Researcher: A binder for this site must cover greasy helical surface while accommodating the charged and polar groups around it. The target is a cyanobacterial Antitoxin Xre/MbcA/ParS-like toxin-binding domain-containing protein.

Target sequence: MANISSNLFSSEDTNVWLSLQRAICNSAGFQRWKSELPSDILDKTPLEHLVRRYLRETLETLAY

Starting minibinder, 91 residues: SEEELLRAARAFLEEFFRVAGVKSKKKKRKVTNLFMDIFGTIVKLHSGNEKYIRKAFALLGKELKSLYIEAFGHNPKVERVFDNFISFLEN

Modelled complex:
């Protein structure tokens, strides 16, 4: 249960964003991509940044 | 409906590839698979809540637009394709 003022401004957007990141994290494509990363990168990188890197690297394949 | 959202997502991808100049079937398939994988997961998790699904895809569209600009720089035609998709989701 959350405070009224906190929920009114960010909680729904935050919940949607977290749900989106979790959906991406659980996808087969992300898991396959993650399994190929060096372990030191995995240890140092928050999940949110891994998700963004996955999305960006997939877009970057369009250059080649 | 979820069917309309799927159709809009496919139309967005086709227009994105056309405007961005992507012609390789392999690259189109890779990006399409990523997008449809995420689409299917969100729809499954939030089935029946179209407003929530639209919000999730609008946020995804905004993030992908930002990442495109980071990777390739500003491209007004591509940015307009992203903006049209986001606007459709948020209407």
């Amino acid at each position: 249960m959350a405070n009224i003022s906190s929920n009114l401004f960010s909680s729904e957007d935050t919940n949607v964003w977290l749900s989106l990141q979790r959906a991406i994290c659980n996808s087969a494509g992300f898991q396959r991509w993650k399994s190929e990363l060096p372990s030191d990168i995995l240890d140092k990188t928050p999940l949110e940044h891994l998700v963004r890197r996955y999305l960006r690297e997939t877009l970057e394949t369009l250059a080649y | 409906s979820e069917e309309e959202l799927l159709r809009a997502a496919r139309a967005f991808l086709e227009e994105f590839f056309r405007v961005a100049g992507v012609k390789s079937k392999k690259k189109k398939r890779k990006v399409t698979n990523l997008f449809m994988d995420i689409f299917g997961t969100i729809v499954k998790l939030h089935s029946g809540n179209e407003k929530y699904i639209r919000k999730a895809f609008a946020l995804l569209g905004k993030e992908l637009k930002s990442l495109y600009i980071e990777a390739f720089g500003h491209n007004p035609k591509v940015e307009r394709v992203f903006d049209n998709f986001i606007s459709f989701l948020e209407n």

Modeller: All structures and binding effects here are computed and would need experimental testing. Each variant changes the binder and is compared with the parent, the best design so far.

Researcher: Summarise what L59A+Y68F does to binding.

Modeller: Predicted binding is unaltered, so the parent stays. On helix 3, alanine gives up leucine's packing against target V16 and W17, while phenylalanine, like tyrosine, only grazes target L59. New packing by binder L60 and L64 may compensate.

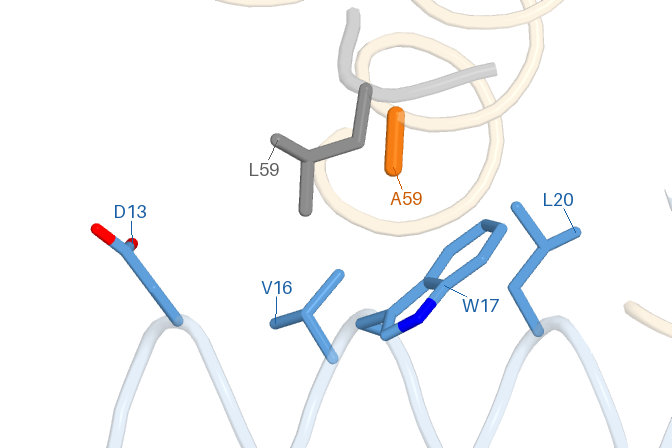
L59A beside target D13, V16, W17 and L20, with the old side chain gray, the new orange and target residues blue. Here and below, any dashes link polar atoms that lie close in one sampled model; only those that persist from model to model count as bonds in the text.

Researcher: What would you expect from Y52E?

Modeller: Stronger predicted binding, making this the parent. The helix 3 tyrosine packs against target V16 and hydrogen-bonds to the N15 and V16 backbone. Glutamate loses this and sits near the target's like-charged E12. The gain may instead come from binder T41 and L45, which make new contacts.

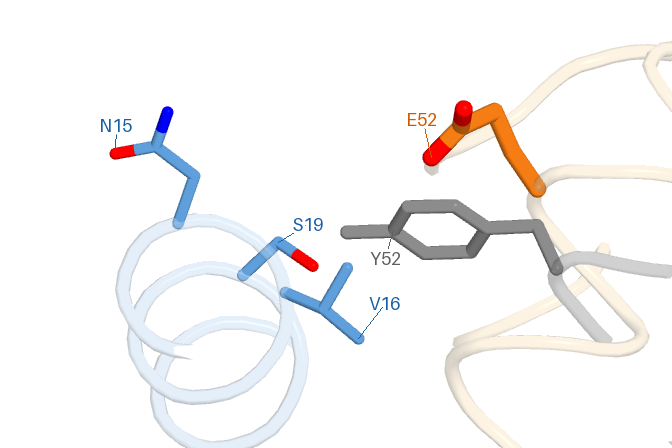
Y52E beside target N15, V16 and S19.

Researcher: Is binding stronger or weaker with E15R?

Modeller: Neither; it is modelled as about equal. Neither side chain at this helix 1 position holds a target contact, which may be why charge reversal is tolerated.

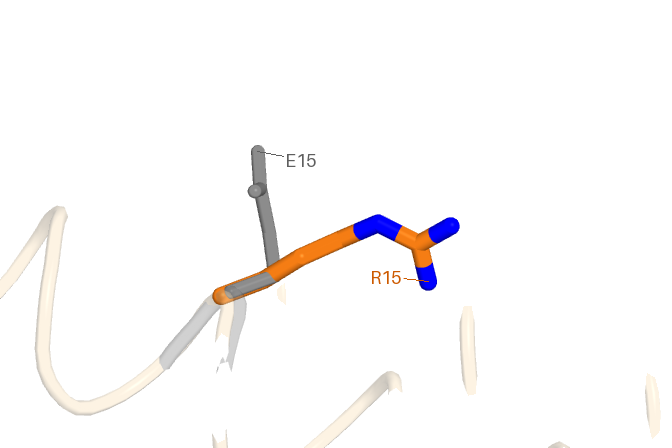
E15R, with no target residue close enough to draw.

Researcher: What does Y68V do to affinity?

Modeller: It lowers predicted affinity. Valine packs against target L59, which tyrosine only brushes, so the contacts don't explain the loss. Since phenylalanine is tolerated in the earlier pair, a ring here may support the binder's fold.

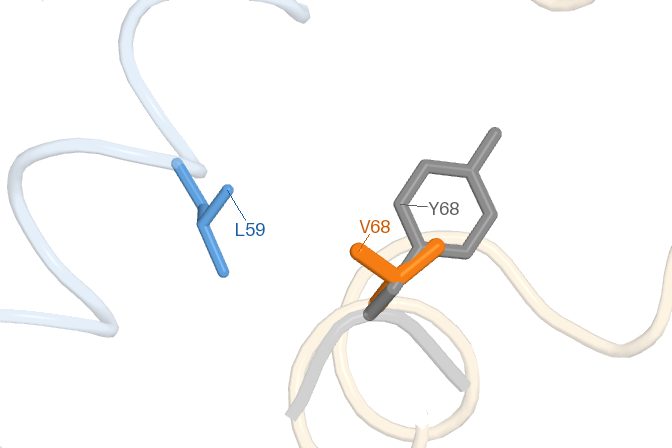
Y68V beside target L59.

Researcher: Would L60I+K65V be a stronger or weaker candidate?

Modeller: Weaker, the prediction suggests. On helix 3, isoleucine keeps leucine's contact with target L20 but loses target L55; position 65 has no lasting contact either way. Both new residues branch near the backbone, which may strain the helix, but their effects aren't separated.

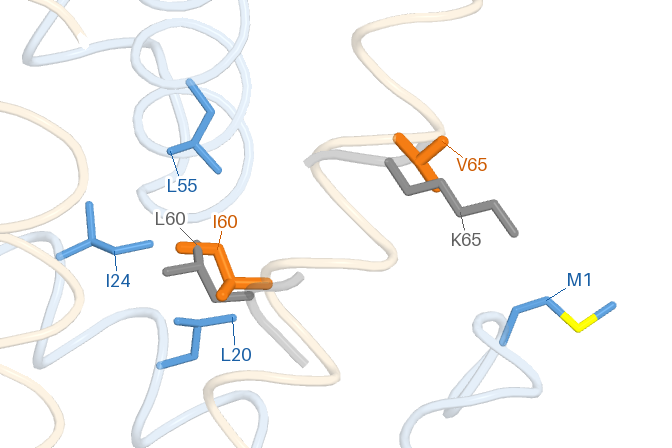
L60I+K65V with target M1, L20, I24 and L55.

Researcher: Sum up the effect of L59D+E63G.

Modeller: Computed binding is essentially unchanged. Aspartate keeps target V16 but loses W17 and L20, while glycine gives up target W17 and a salt bridge to R52. New packing by binder F17, V31 and F35 might offset this.

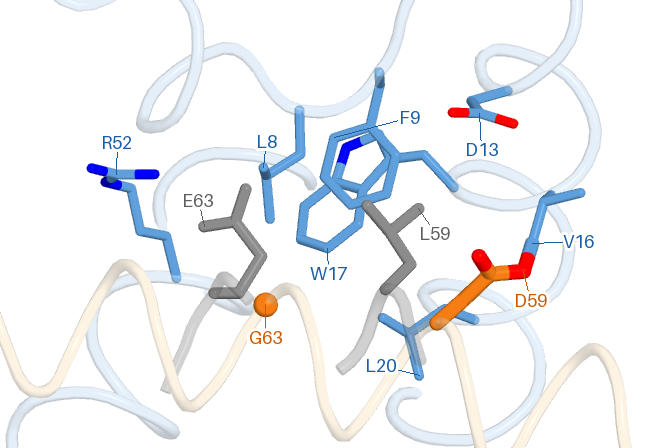
L59D+E63G near target V16, W17, L20 and R52.

Researcher: What should K27F do to binding strength?

Modeller: It is expected to weaken it greatly. This helix 2 lysine lies against target T61, L62 and Y64 and hydrogen-bonds to the Y64 backbone. Phenylalanine cannot donate that bond and keeps only T61, probably releasing the end of the target chain.

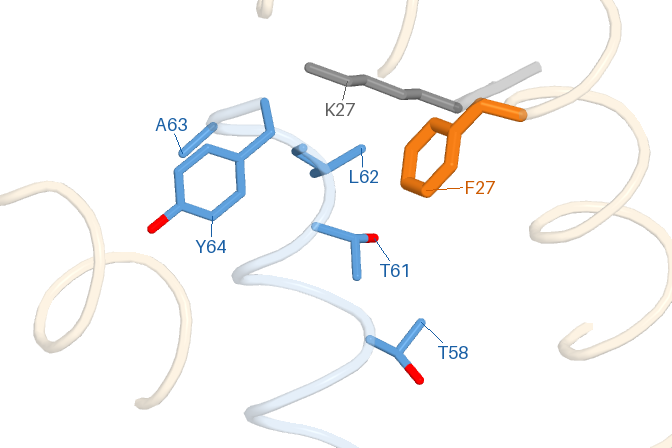
K27F beside target T61, L62 and Y64.

Researcher: Stronger or weaker for F16V+L34F?

Modeller: Far weaker in the prediction. Valine on helix 1 loses phenylalanine's contact with target L62, whereas position 34 on helix 2 still meets target Y54, L55 and T58. That points toward F16V without isolating it.

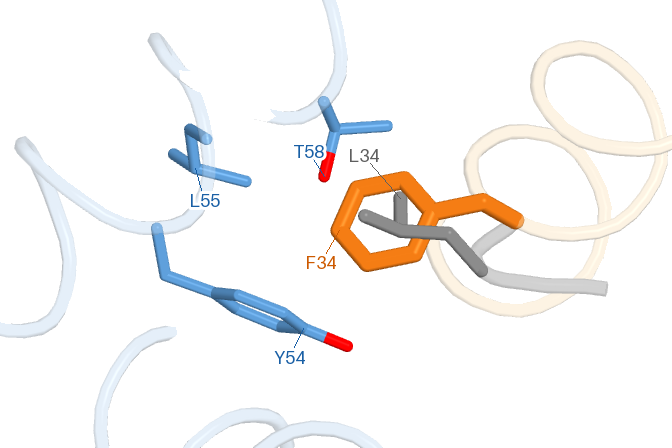
L34F beside target Y54, L55 and T58.

Researcher: How does E70L affect affinity?

Modeller: Predicted affinity holds steady. Leucine removes a salt bridge from helix 3 to target R56 and makes no lasting contact. That bridge may be worth little, as is common where water competes for the charges.

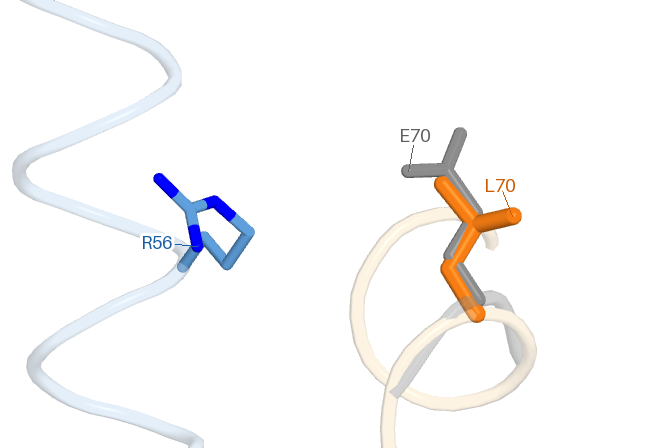
E70L beside target R56.

Researcher: Is H46Y+F72N a stronger or weaker candidate?

Modeller: Weaker, as modelled. On helix 2, tyrosine packs and hydrogen-bonds with target S19, which histidine hardly reaches. On helix 3, asparagine abandons phenylalanine's packing against target L59, L62 and A63. Losing that nonpolar cover plausibly outweighs the new bond.

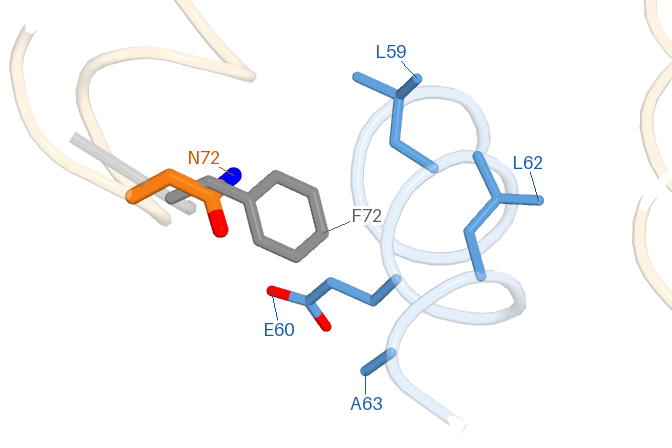
F72N beside target L59, E60, L62 and A63.

Researcher: What is the binding consequence of I38L?

Modeller: Sharply reduced predicted binding. Both isomers reach target I24 from helix 2, but binder L34 loses target L55, and binder T41 loses its hydrogen bond to the target's A23 backbone. Moving the branch point may disturb how the helix sits.

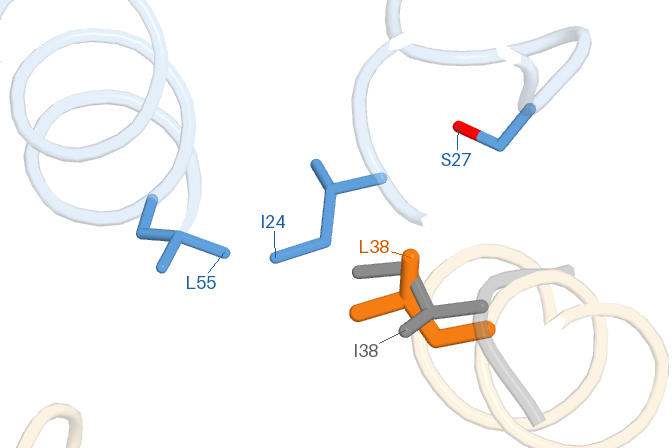
I38L beside target I24, S27 and L55.

Researcher: What do you expect of I38F+K55R?

Modeller: Weaker binding is expected. Phenylalanine keeps target I24 and adds S27, Y54 and L55; arginine on helix 3 preserves lysine's contacts with target E12 and V16. Binder K30, L34 and D37 each lose a contact, suggesting the ring displaces its neighbours.

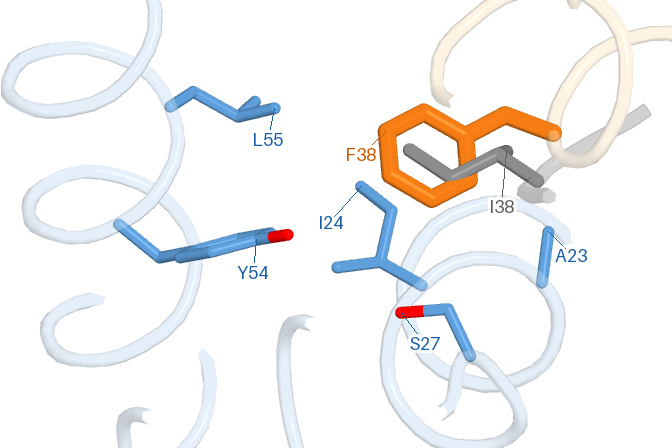
I38F among target A23, I24, S27, Y54 and L55.

Researcher: Which word fits L60F, stronger or weaker?

Modeller: Neither; computed binding is about equal. Phenylalanine touches target L20 and L55 just as leucine does. Spanning both, which isoleucine fails to do, may matter more than size.

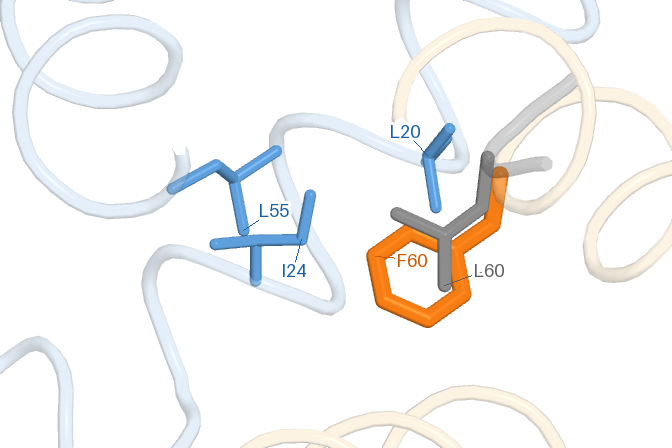
L60F beside target L20, I24 and L55.

Researcher: What happens to affinity with L34Y?

Modeller: Nothing meaningful is predicted. Tyrosine retains target Y54 and T58 while losing L55. The position apparently accepts a ring, adding to the suspicion that F16V hurts the earlier pair.

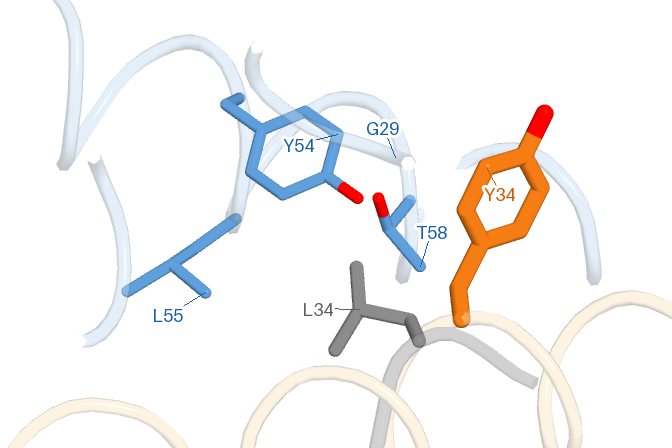
L34Y beside target G29, Y54, L55 and T58.

Researcher: Would A71Y make a stronger or weaker candidate?

Modeller: It seems equivalent in the prediction. Alanine on helix 3 skims target R56 and E60; tyrosine rests against E60 and A63. Binder E70 loses its salt bridge and binder F72 loses target L59, perhaps cancelling any benefit.

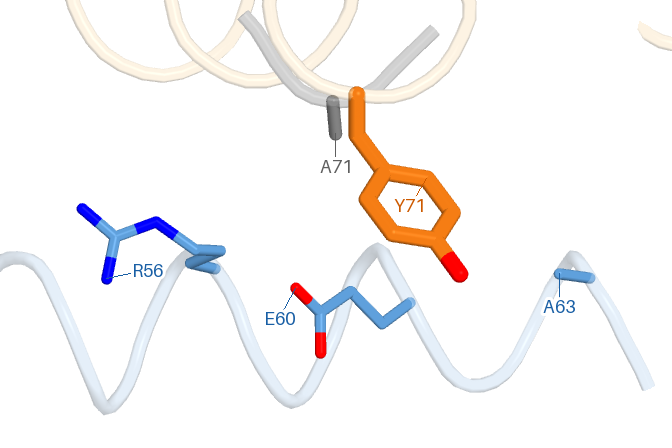
A71Y beside target R56, E60 and A63.

Researcher: Summarise the effect of E63Y.

Modeller: Enhanced predicted binding, so it joins Y52E in the parent. Glutamate touches target W17 and pairs with R52. Tyrosine trades that salt bridge for packing against target I4, W17, R52 and L55. Its ring probably buries more nonpolar surface, and the tolerated glycine variant suggests the charge is dispensable.

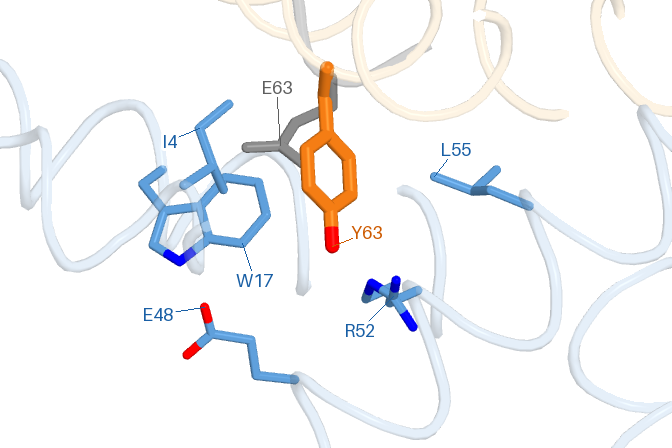
E63Y among target I4, W17, E48, R52 and L55.

Researcher: What would F16K do to binding strength?

Modeller: Weaken it greatly, by prediction. In this parent, phenylalanine covers target L59 and L62; lysine keeps only L62 and brings charge to a greasy patch. Together with the valine variant, this suggests a need for nonpolar bulk.

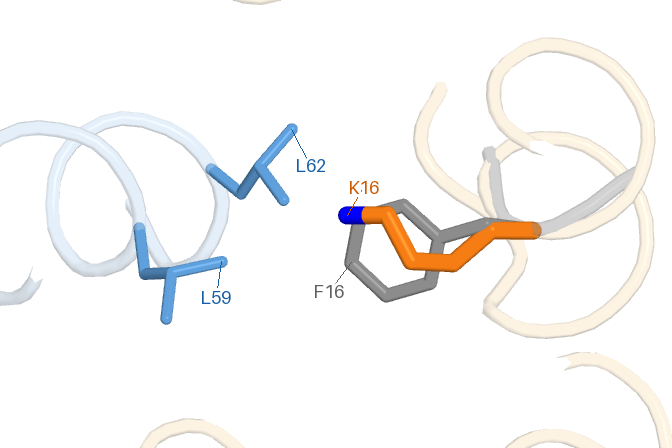
F16K beside target L59 and L62.

Researcher: Stronger or weaker with A56I+A71I?

Modeller: Stronger, as computed, and both enter the parent. On helix 3, A56 only grazes target V16 and L20, whereas I56 packs against S19 and L20. Position 71 extends from target R56 to L59 and E60 as well. Both plausibly fill gaps, though neither can be credited alone.

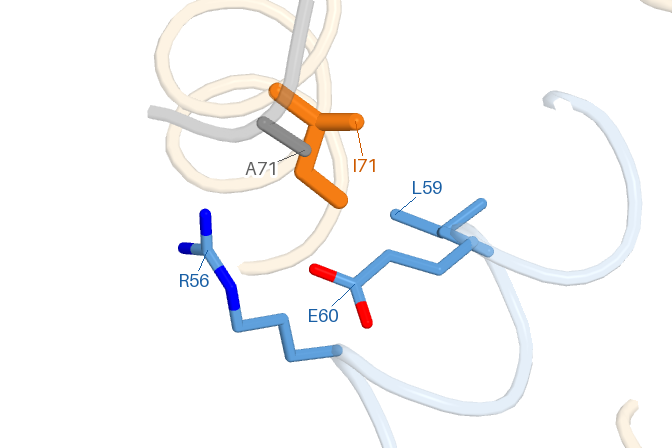
A71I beside target R56, L59 and E60.

Researcher: What does L45E do to affinity?

Modeller: Modelled affinity holds steady, so the parent stays. On helix 2, glutamate keeps target A23 and swaps packing against target R22 for a hydrogen bond to N26, apparently an even trade.

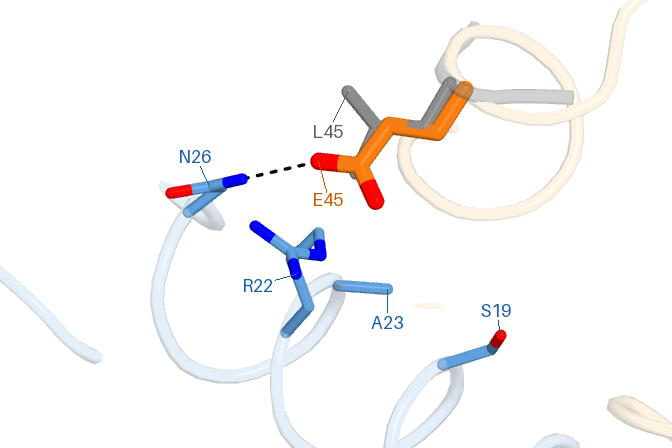
L45E beside target S19, R22, A23 and N26.

Researcher: Which design is best overall?

Modeller: The one carrying Y52E+A56I+E63Y+A71I. It is predicted to bind far better than the start, with a confidently modelled interface.

Its sequence: SEEELLRAARAFLEEFFRVAGVKSKKKKRKVTNLFMDIFGTIVKLHSGNEKEIRKIFALLGKYLKSLYIEIFGHNPKVERVFDNFISFLEN

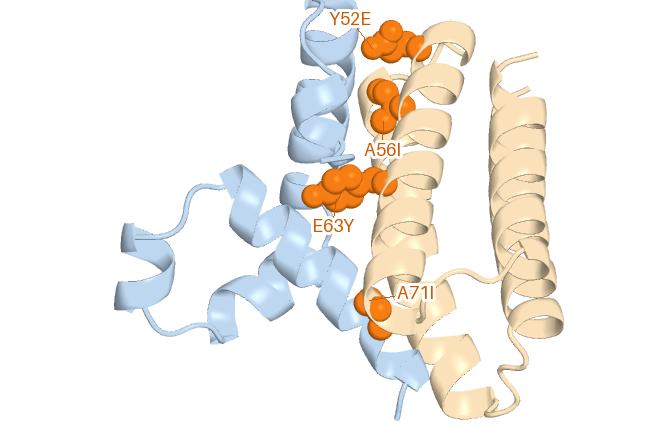
The final complex, with the target pale blue, the binder pale orange and side chains that differ from the start as orange spheres.

Researcher: What does this target want from a binder?

Modeller: The predictions favor well-fitted nonpolar packing. That means bulky binder F16 and probably F72 against target L62, and isoleucine at binder 38 against target I24. On helix 3, they favor tyrosine at 63 against target W17 and R52, leucine or phenylalanine at 60, and the isoleucine pair at 56 and 71. Among polar residues, they favor binder K27 bonding to the target's Y64 backbone, and glutamate over tyrosine at binder 52, for unclear reasons. Binder positions 15, 34, 45 and 70 allow some latitude.

In the binder, avoid small or charged residues at 16, phenylalanine at 27, reshaping at 38, valine at 68 and probably a small polar residue at 72. Extra contacts alone do not ensure better predicted binding, especially when neighbours lose theirs.